Nanobody design against an ACT domain-containing protein from Halanaerobiaceae

This site on an ACT domain-containing protein from Halanaerobiaceae is made largely of loops, where exposed backbone and a few hydrophobic side chains lie among charged residues. A binder has to cover the greasy parts while offering partners to the polar groups it separates from water. The binder here was a 124-residue nanobody, numbered sequentially along its chain. All structures were modelled, and all binding outcomes are predictions from those models rather than measurements.

Target sequence: MTGEQLTLRLLEDRFAICKTDNNLPIPIWILGSRDFYSITRTEEEMSIIVKESSAPQDVEKEVGWRAFKIEGILDFSQTGILSSLSGLLAAEGLPVFVVSTYNTDYIFIKEKDLEKARKVLSTSYNILN

Starting nanobody: QVQLQESGGGLEQAGDSLRLSCAASGLTISTYYMGWFRQAPGKEREFVAYINPRGDVTYYTNSVKGRFTISRDNAKNTVYLQMNSLKPEDTAVYYCARPKNQRGGPSESNVDYWGQGTQVTVSS

Predicted starting complex, target first:
């Protein structure tokens, strides 16, 4: 195995995290978020991550999120990839959240923190746009 | 019919270059990581290289780093392996592969589809 740095890709879009009614159907407006969306429904909430411009004005939401996608086929039997990444951001006081998919993880940060996050992460990761 | 078909193998001298192609038919590769493995006589099949769907993230096993380059042309549904500065230890059957996912690592158990293989022989 090579010792190459893990690569992160910064997604172009700005994202919103929406709080929607858990008792209603999945809203059709999520389909406007073609590059990424996430729906998590529990017994207590339906939380939706979408492209900011796809979220209706009248939906309760937190805006201004950007996302780093982890690239690469790596030996994920080695634990700690995500914790190391989030640890660097936490050491700088940068709040984050994570969405994991079948293939990889997406790490969300506030856009106001993006330049600081890029600087911190670039010490250990290769960053692509 | 789902198929990965390698081509471009042959007999080469040490120091020569060779380019392998892998054409996919009946399956889409444009949204998948793709890779090359090789199997030398009497040895287990080993990882050589991977490339991401966009073509801008690559990984290589240590013995080929700096000599081999993996690339792809998604419009042609094809993956390539440029092999420079060939050595006798590069002698193997080379297999094109589509991994199951990013999380399974560079292992043959993480492969959904294999090509039929193409022989590369490097004499000193």
């Amino acid at each position: 195995m090579t010792g190459e740095q893990l690569t992160l890709r910064l997604l172009e879009d700005r994202f919103a995290i929406c709080k929607t009614d858990n008792n209603l159907p999945i809203p059709i407006w999520i389909l406007g978020s073609r590059d990424f969306y996430s729906i998590t429904r529990t017994e207590e909430e339906m939380s939706i991550i979408v492209k900011e411009s796809s979220a209706p004005q009248d939906v309760e939401k937190e805006v201004g999120w950007r996302a780093f996608k982890i690239e690469g086929i790596l030996d994920f039997s080695q634990t700690g990839i995500l914790s190391s990444l989030s640890g660097l951001l936490a050491a700088e006081g940068l709040p984050v959240f994570v969405v994991s998919t079948y293939n990889t993880d997406y790490i969300f940060i506030k856009e106001k923190d993006l330049e600081k996050a890029r600087k911190v992460l670039s010490t250990s990761y290769n960053i692509l746009n | 019919q789902v198929q990965l078909q390698e081509s471009g193998g042959g007999l080469e001298q040490a120091g020569d270059s060779l380019r392998l192609s892998c054409a996919a038919s009946g399956l889409t590769i444009s949204t998948y990581y793709m890779g090359w493995f090789r199997q030398a006589p009497g040895k287990e099949r080993e990882f050589v290289a991977y490339i991401n769907p966009r073509g801008d993230v690559t990984y290589y096993t240590n013995s080929v780093k700096g000599r081999f380059t993996i690339s792809r042309d998604n419009a042609k549904n094809t993956v390539y392996l440029q092999m420079n500065s060939l050595k006798p230890e590069d002698t193997a059957v080379y297999y094109c592969a589509r991994p199951k996912n990013q999380r399974g690592g560079p292992s043959e158990s993480n492969v959904d589809y294999w090509g039929q293989g193409t022989q590369v022989t490097v004499s000193s």

In the starting model, all three CDRs met the target loop spanning E71 to L74. CDR2 also reached target T7 and R9, and CDR3 reached a second target loop around N103.

The first variant, Y59R in CDR2 with N101S in CDR3, scored above the start. Binder Y59 had rested against target G72, whereas the arginine formed a salt bridge with target E4. S101 still touched target Y102 but lacked the asparagine's hydrogen bond, and binder G104 gained a backbone hydrogen bond to target L74. The charge pairing may have contributed, though neither substitution was tested alone. Both were carried forward as the working design.

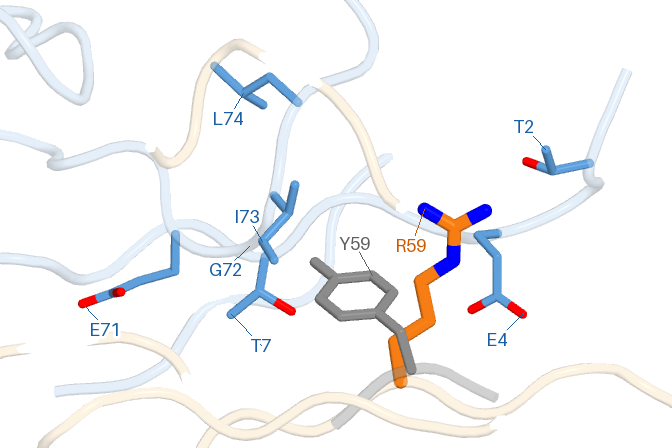
Y59R near target E4 and G72, with the old side chain gray, the new one orange and target residues blue. The close-ups each come from a single predicted structure, whose polar contacts are dashed; the description keeps to bonds found in a majority of the models.

R59K in CDR2 with R103M in CDR3 was computed to be strongly unfavorable, and no reliable complex emerged. Binder R103 had hydrogen-bonded to the backbone of target T101, Y102 and T104 and formed a salt bridge with D105. Methionine has neither the charge nor the donors for this, so it is a likelier cause than the lysine, which stays positive.

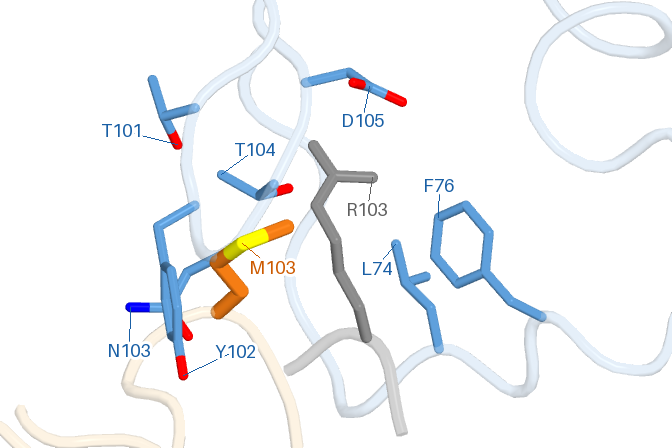
R103M overlaid on the earlier pose, near target T101 to D105.

With Y33F in CDR1 and P106H in CDR3, the modelled interface deteriorated. Binder Y33 had hydrogen-bonded to target E71 and the G72 backbone. Phenylalanine still lay against G72 and I73 but, lacking a hydroxyl, made neither bond. H106 contacted target I73 more fully than proline, which evidently did not offset the losses, including binder G104's bond to L74.

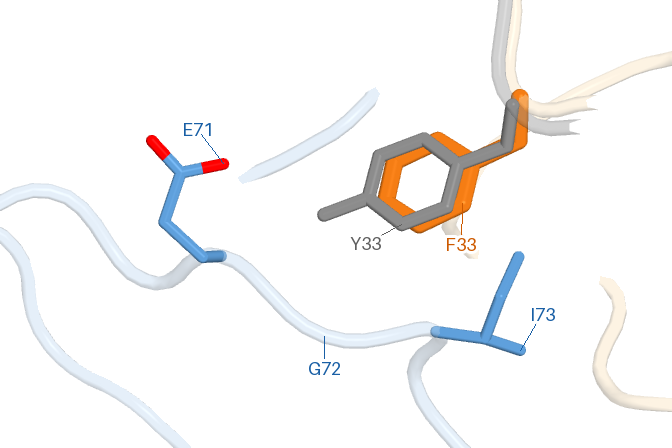
Y33F beside target E71, G72 and I73.

Y33Q with N110F in CDR3 was predicted to be severely damaging, leaving the binding arrangement uncertain. Glutamine can form hydrogen bonds but has no broad ring to cover target G72 and I73. Binder N110 had only grazed I73, and a bulky replacement might have disturbed CDR3.

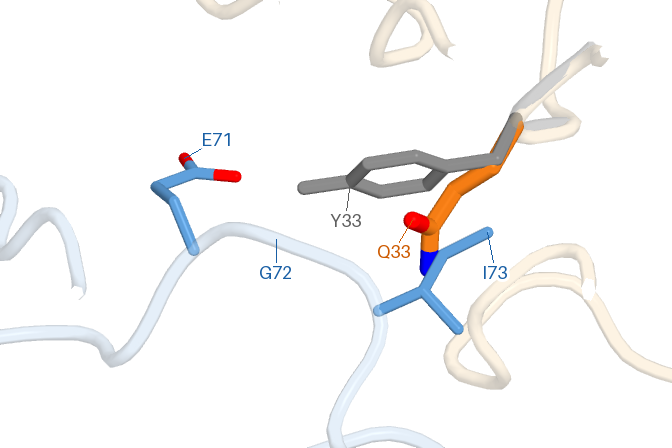
Y33Q superimposed on the earlier pose, beside target E71 to I73.

Y33V with S101T scored below the working design. Valine reached only target I73, giving up the tyrosine's hydrogen bonds and its cover of G72. Binder T101 added hydrogen bonds to target N103 and the Y102 backbone, but binder R59 lost its salt bridge to E4. Those losses probably outweighed the new bonds.

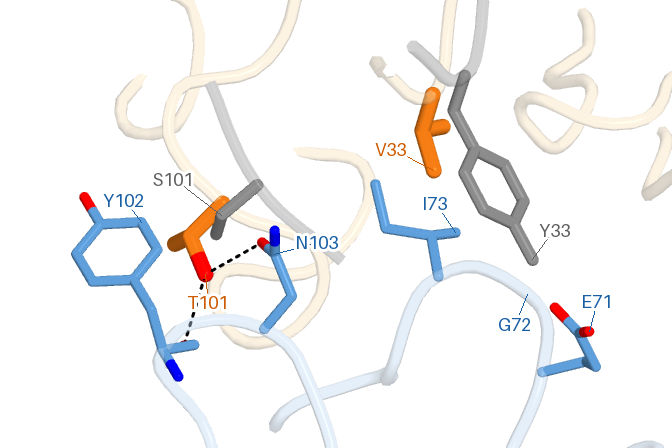
Y33V and S101T with target E71 to I73, Y102 and N103.

Two CDR2 substitutions, Y50R and R59K, were expected to hurt badly, and the nanobody could not be placed with confidence. Binder Y50 had covered target G72 and I73 and hydrogen-bonded to the I73 backbone. A flexible, charged arginine seems poorly suited to that nonpolar surface, although the shorter lysine may also have weakened the pairing with target E4.

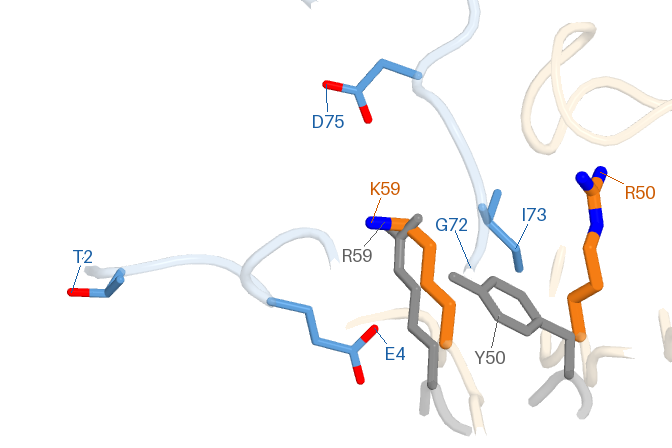
Y50R and R59K near target E4, G72, I73 and D75.

V57A in CDR2 with N110Q scored far below the working design and gave no dependable model. Binder V57 had fitted against target T7 and E71, so removing two methyl groups could have left a gap. The marginal contact of binder N110 offers little explanation for so large a drop.

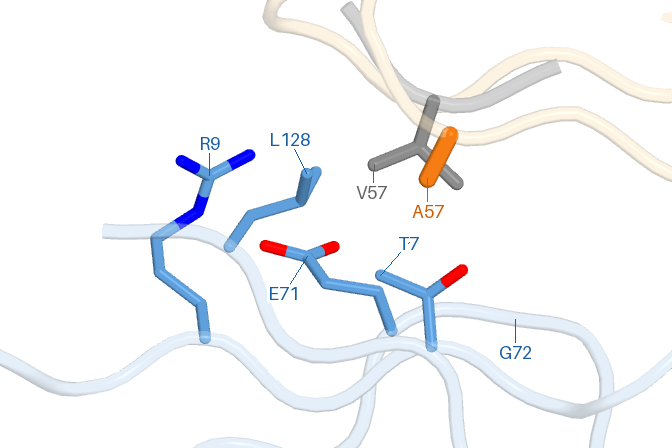
V57A near target T7, R9 and E71.

D56N in CDR2 with R103K was computed to be highly unfavorable, with no convincing placement. Asparagine removed the charge that had paired binder D56 with target R9. Lysine kept the charge at 103, but its single amine cannot span several acceptors as arginine's flat guanidinium group can. Either conservative-looking substitution could have been responsible.

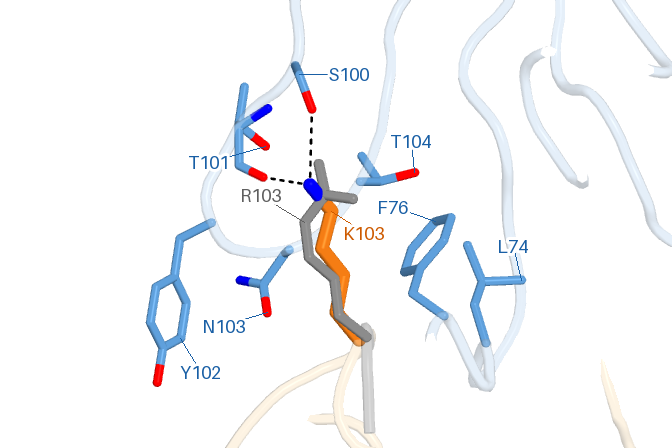
R103K beside target S100 to T104.

The reversion R59Y, together with Q102A in CDR3, was predicted to be damaging. Tyrosine traded the salt bridge with target E4 for contact with E4 and G72 and a hydrogen bond to the E71 backbone. Alanine stayed against target N103 but lost the glutamine's bonds to the I70 and G72 backbone, along with a main-chain bond to L74. A long polar side chain plausibly helps tie the two target loops to CDR3.

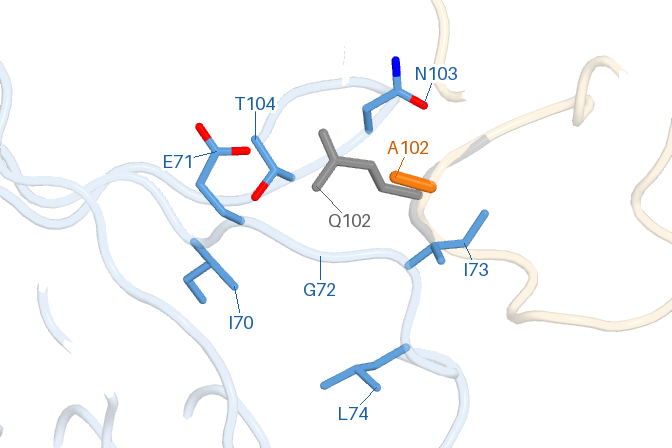
Q102A among target I70 to L74, N103 and T104.

G104V with G105L, both in CDR3, was expected to hurt severely and yielded no trustworthy complex. Both binder glycines had made backbone hydrogen bonds with target L74. Glycine permits a close approach and unusual backbone angles, and branched side chains probably interfered with one or both.

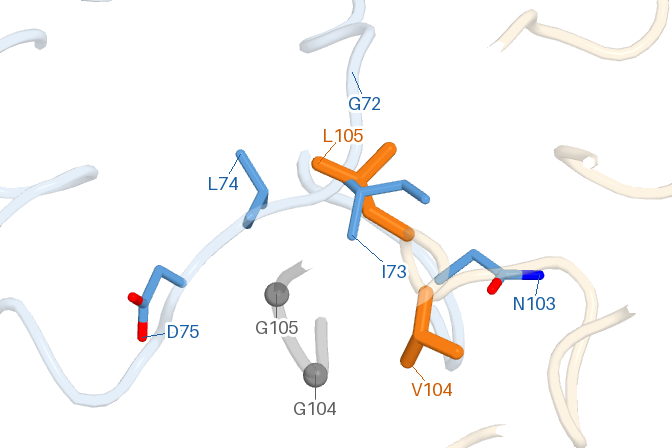
G104V and G105L placed on the earlier pose, near target I73 to D75.

Y33W with R59L was predicted to be tolerated, scoring about level with the working design, which was retained. Tryptophan covered target E71, G72 and I73 without the tyrosine's hydrogen bonds, while leucine exchanged the E4 salt bridge for contact with I73. Extra nonpolar contact may have compensated, so neither set of polar bonds appeared indispensable.

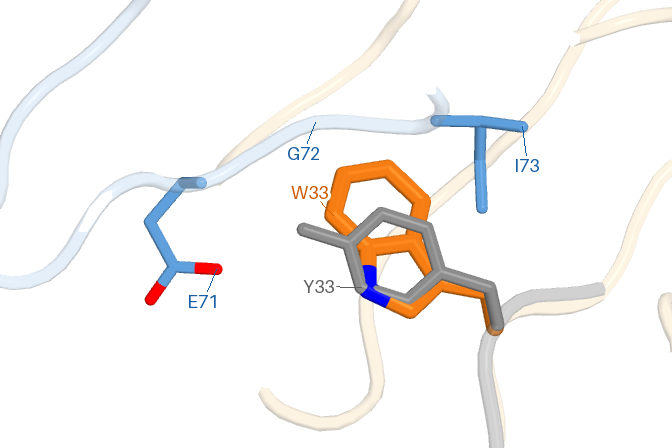
Y33W against target E71, G72 and I73.

S101Q with R103L was computed to be very unfavorable, and the model settled on no clear arrangement. Like methionine, leucine cannot supply binder R103's hydrogen bonds or pair with target D105. The longer glutamine at 101 might also have crowded target Y102.

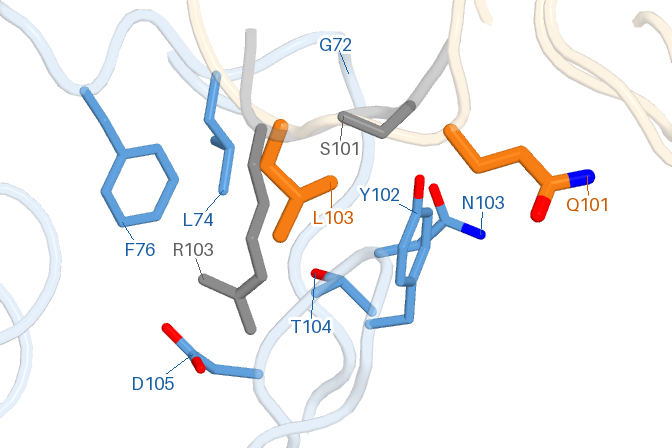
S101Q and R103L overlaid on the earlier pose, near target Y102 to D105.

Y50R with D56A scored far below the working design, without a credible complex. This pair removed both an aromatic ring from target I73 and the acidic partner of target R9. With binder R54 already close to R9, losing the aspartate may have left two positive charges unbalanced.

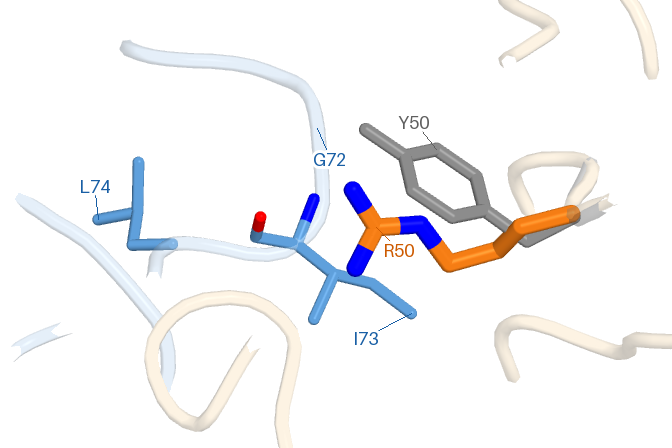
Y50R on the earlier pose, beside target G72 to L74.

Y50S with R54V in CDR2 was predicted to be heavily damaging, and binding geometry was unresolved. Serine is too short to replace the tyrosine over target G72 and I73. Valine removed a like charge near target R9, but probably also the arginine's contact with it, so any benefit from relieving repulsion could not be judged.

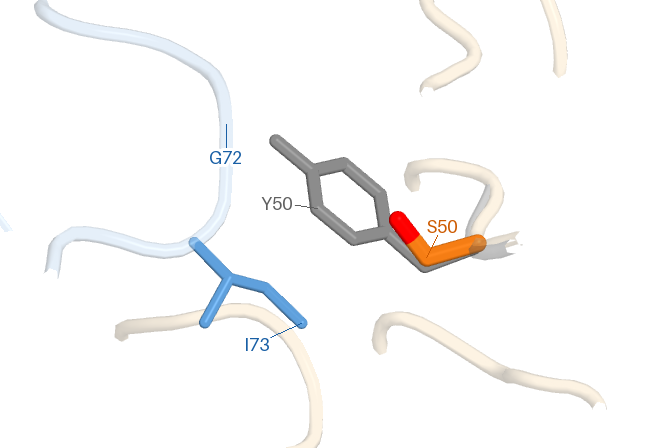
Y50S superimposed on the earlier pose, beside target G72 and I73.

With P99L and P106I in CDR3, the modelled interface improved. Leucine kept binder P99's contact with target I73, and isoleucine sat firmly against that residue where P106 had only brushed it. Binder G104's bond to L74 and binder R103's contact with target F76 were lost. Better hydrophobic enclosure of I73 is a plausible reason for the gain, though removing two prolines may also have relaxed the loop. Both substitutions were kept.

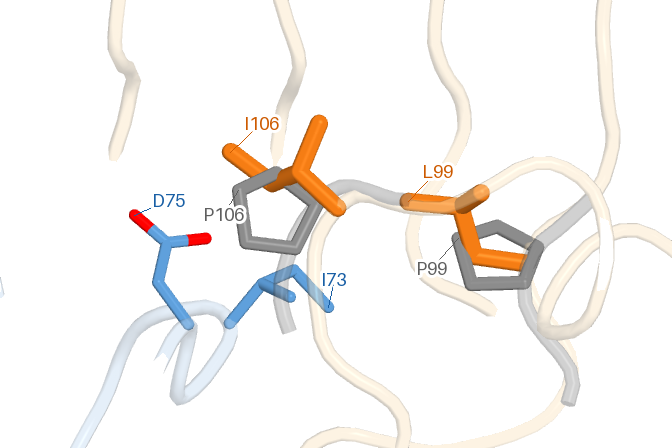
P99L and P106I near target I73 and D75.

The best design overall carried Y59R, N101S, P99L and P106I. It scored far above the start, with moderate confidence in its predicted interface. In this model, binder R59 touched target E4 but formed its salt bridge with D75, and binder R103 also hydrogen-bonded to target Q78.

Final nanobody: QVQLQESGGGLEQAGDSLRLSCAASGLTISTYYMGWFRQAPGKEREFVAYINPRGDVTRYTNSVKGRFTISRDNAKNTVYLQMNSLKPEDTAVYYCARLKSQRGGISESNVDYWGQGTQVTVSS

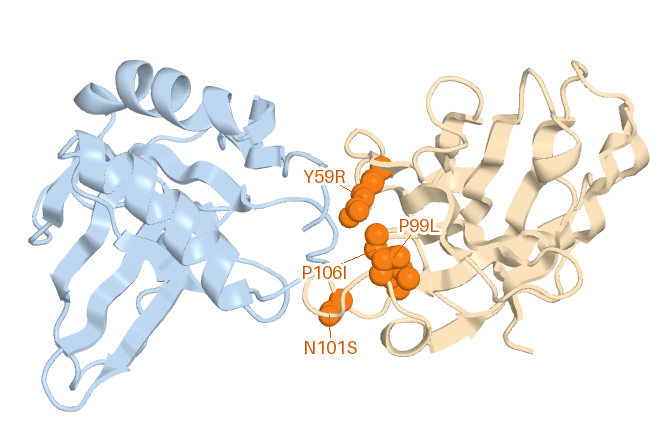
The final complex, with the target pale blue, the binder pale orange and side chains that differ from the start as orange spheres.

The predictions favored enclosing target G72 and I73 with binder tyrosines at 33 and 50 and aliphatic side chains at 99 and 106. Tryptophan at 33 was tolerated alongside leucine at 59. Around this patch, they favored binder R103 against target T101 to D105, Q102 and glycines at 104 and 105 along the exposed target backbone, and a small polar residue at 101. In CDR2, the preferred set was D56 opposite target R9, V57 against T7 and E71, and arginine at 59 near E4 and D75. Because substitutions came in pairs, these individual preferences remain inferences. On that basis, the changes to avoid were shrinking binder 33, 50, 57 or 102, putting a charge at 50, neutralizing D56, enlarging the two glycines, and replacing R103, even with lysine.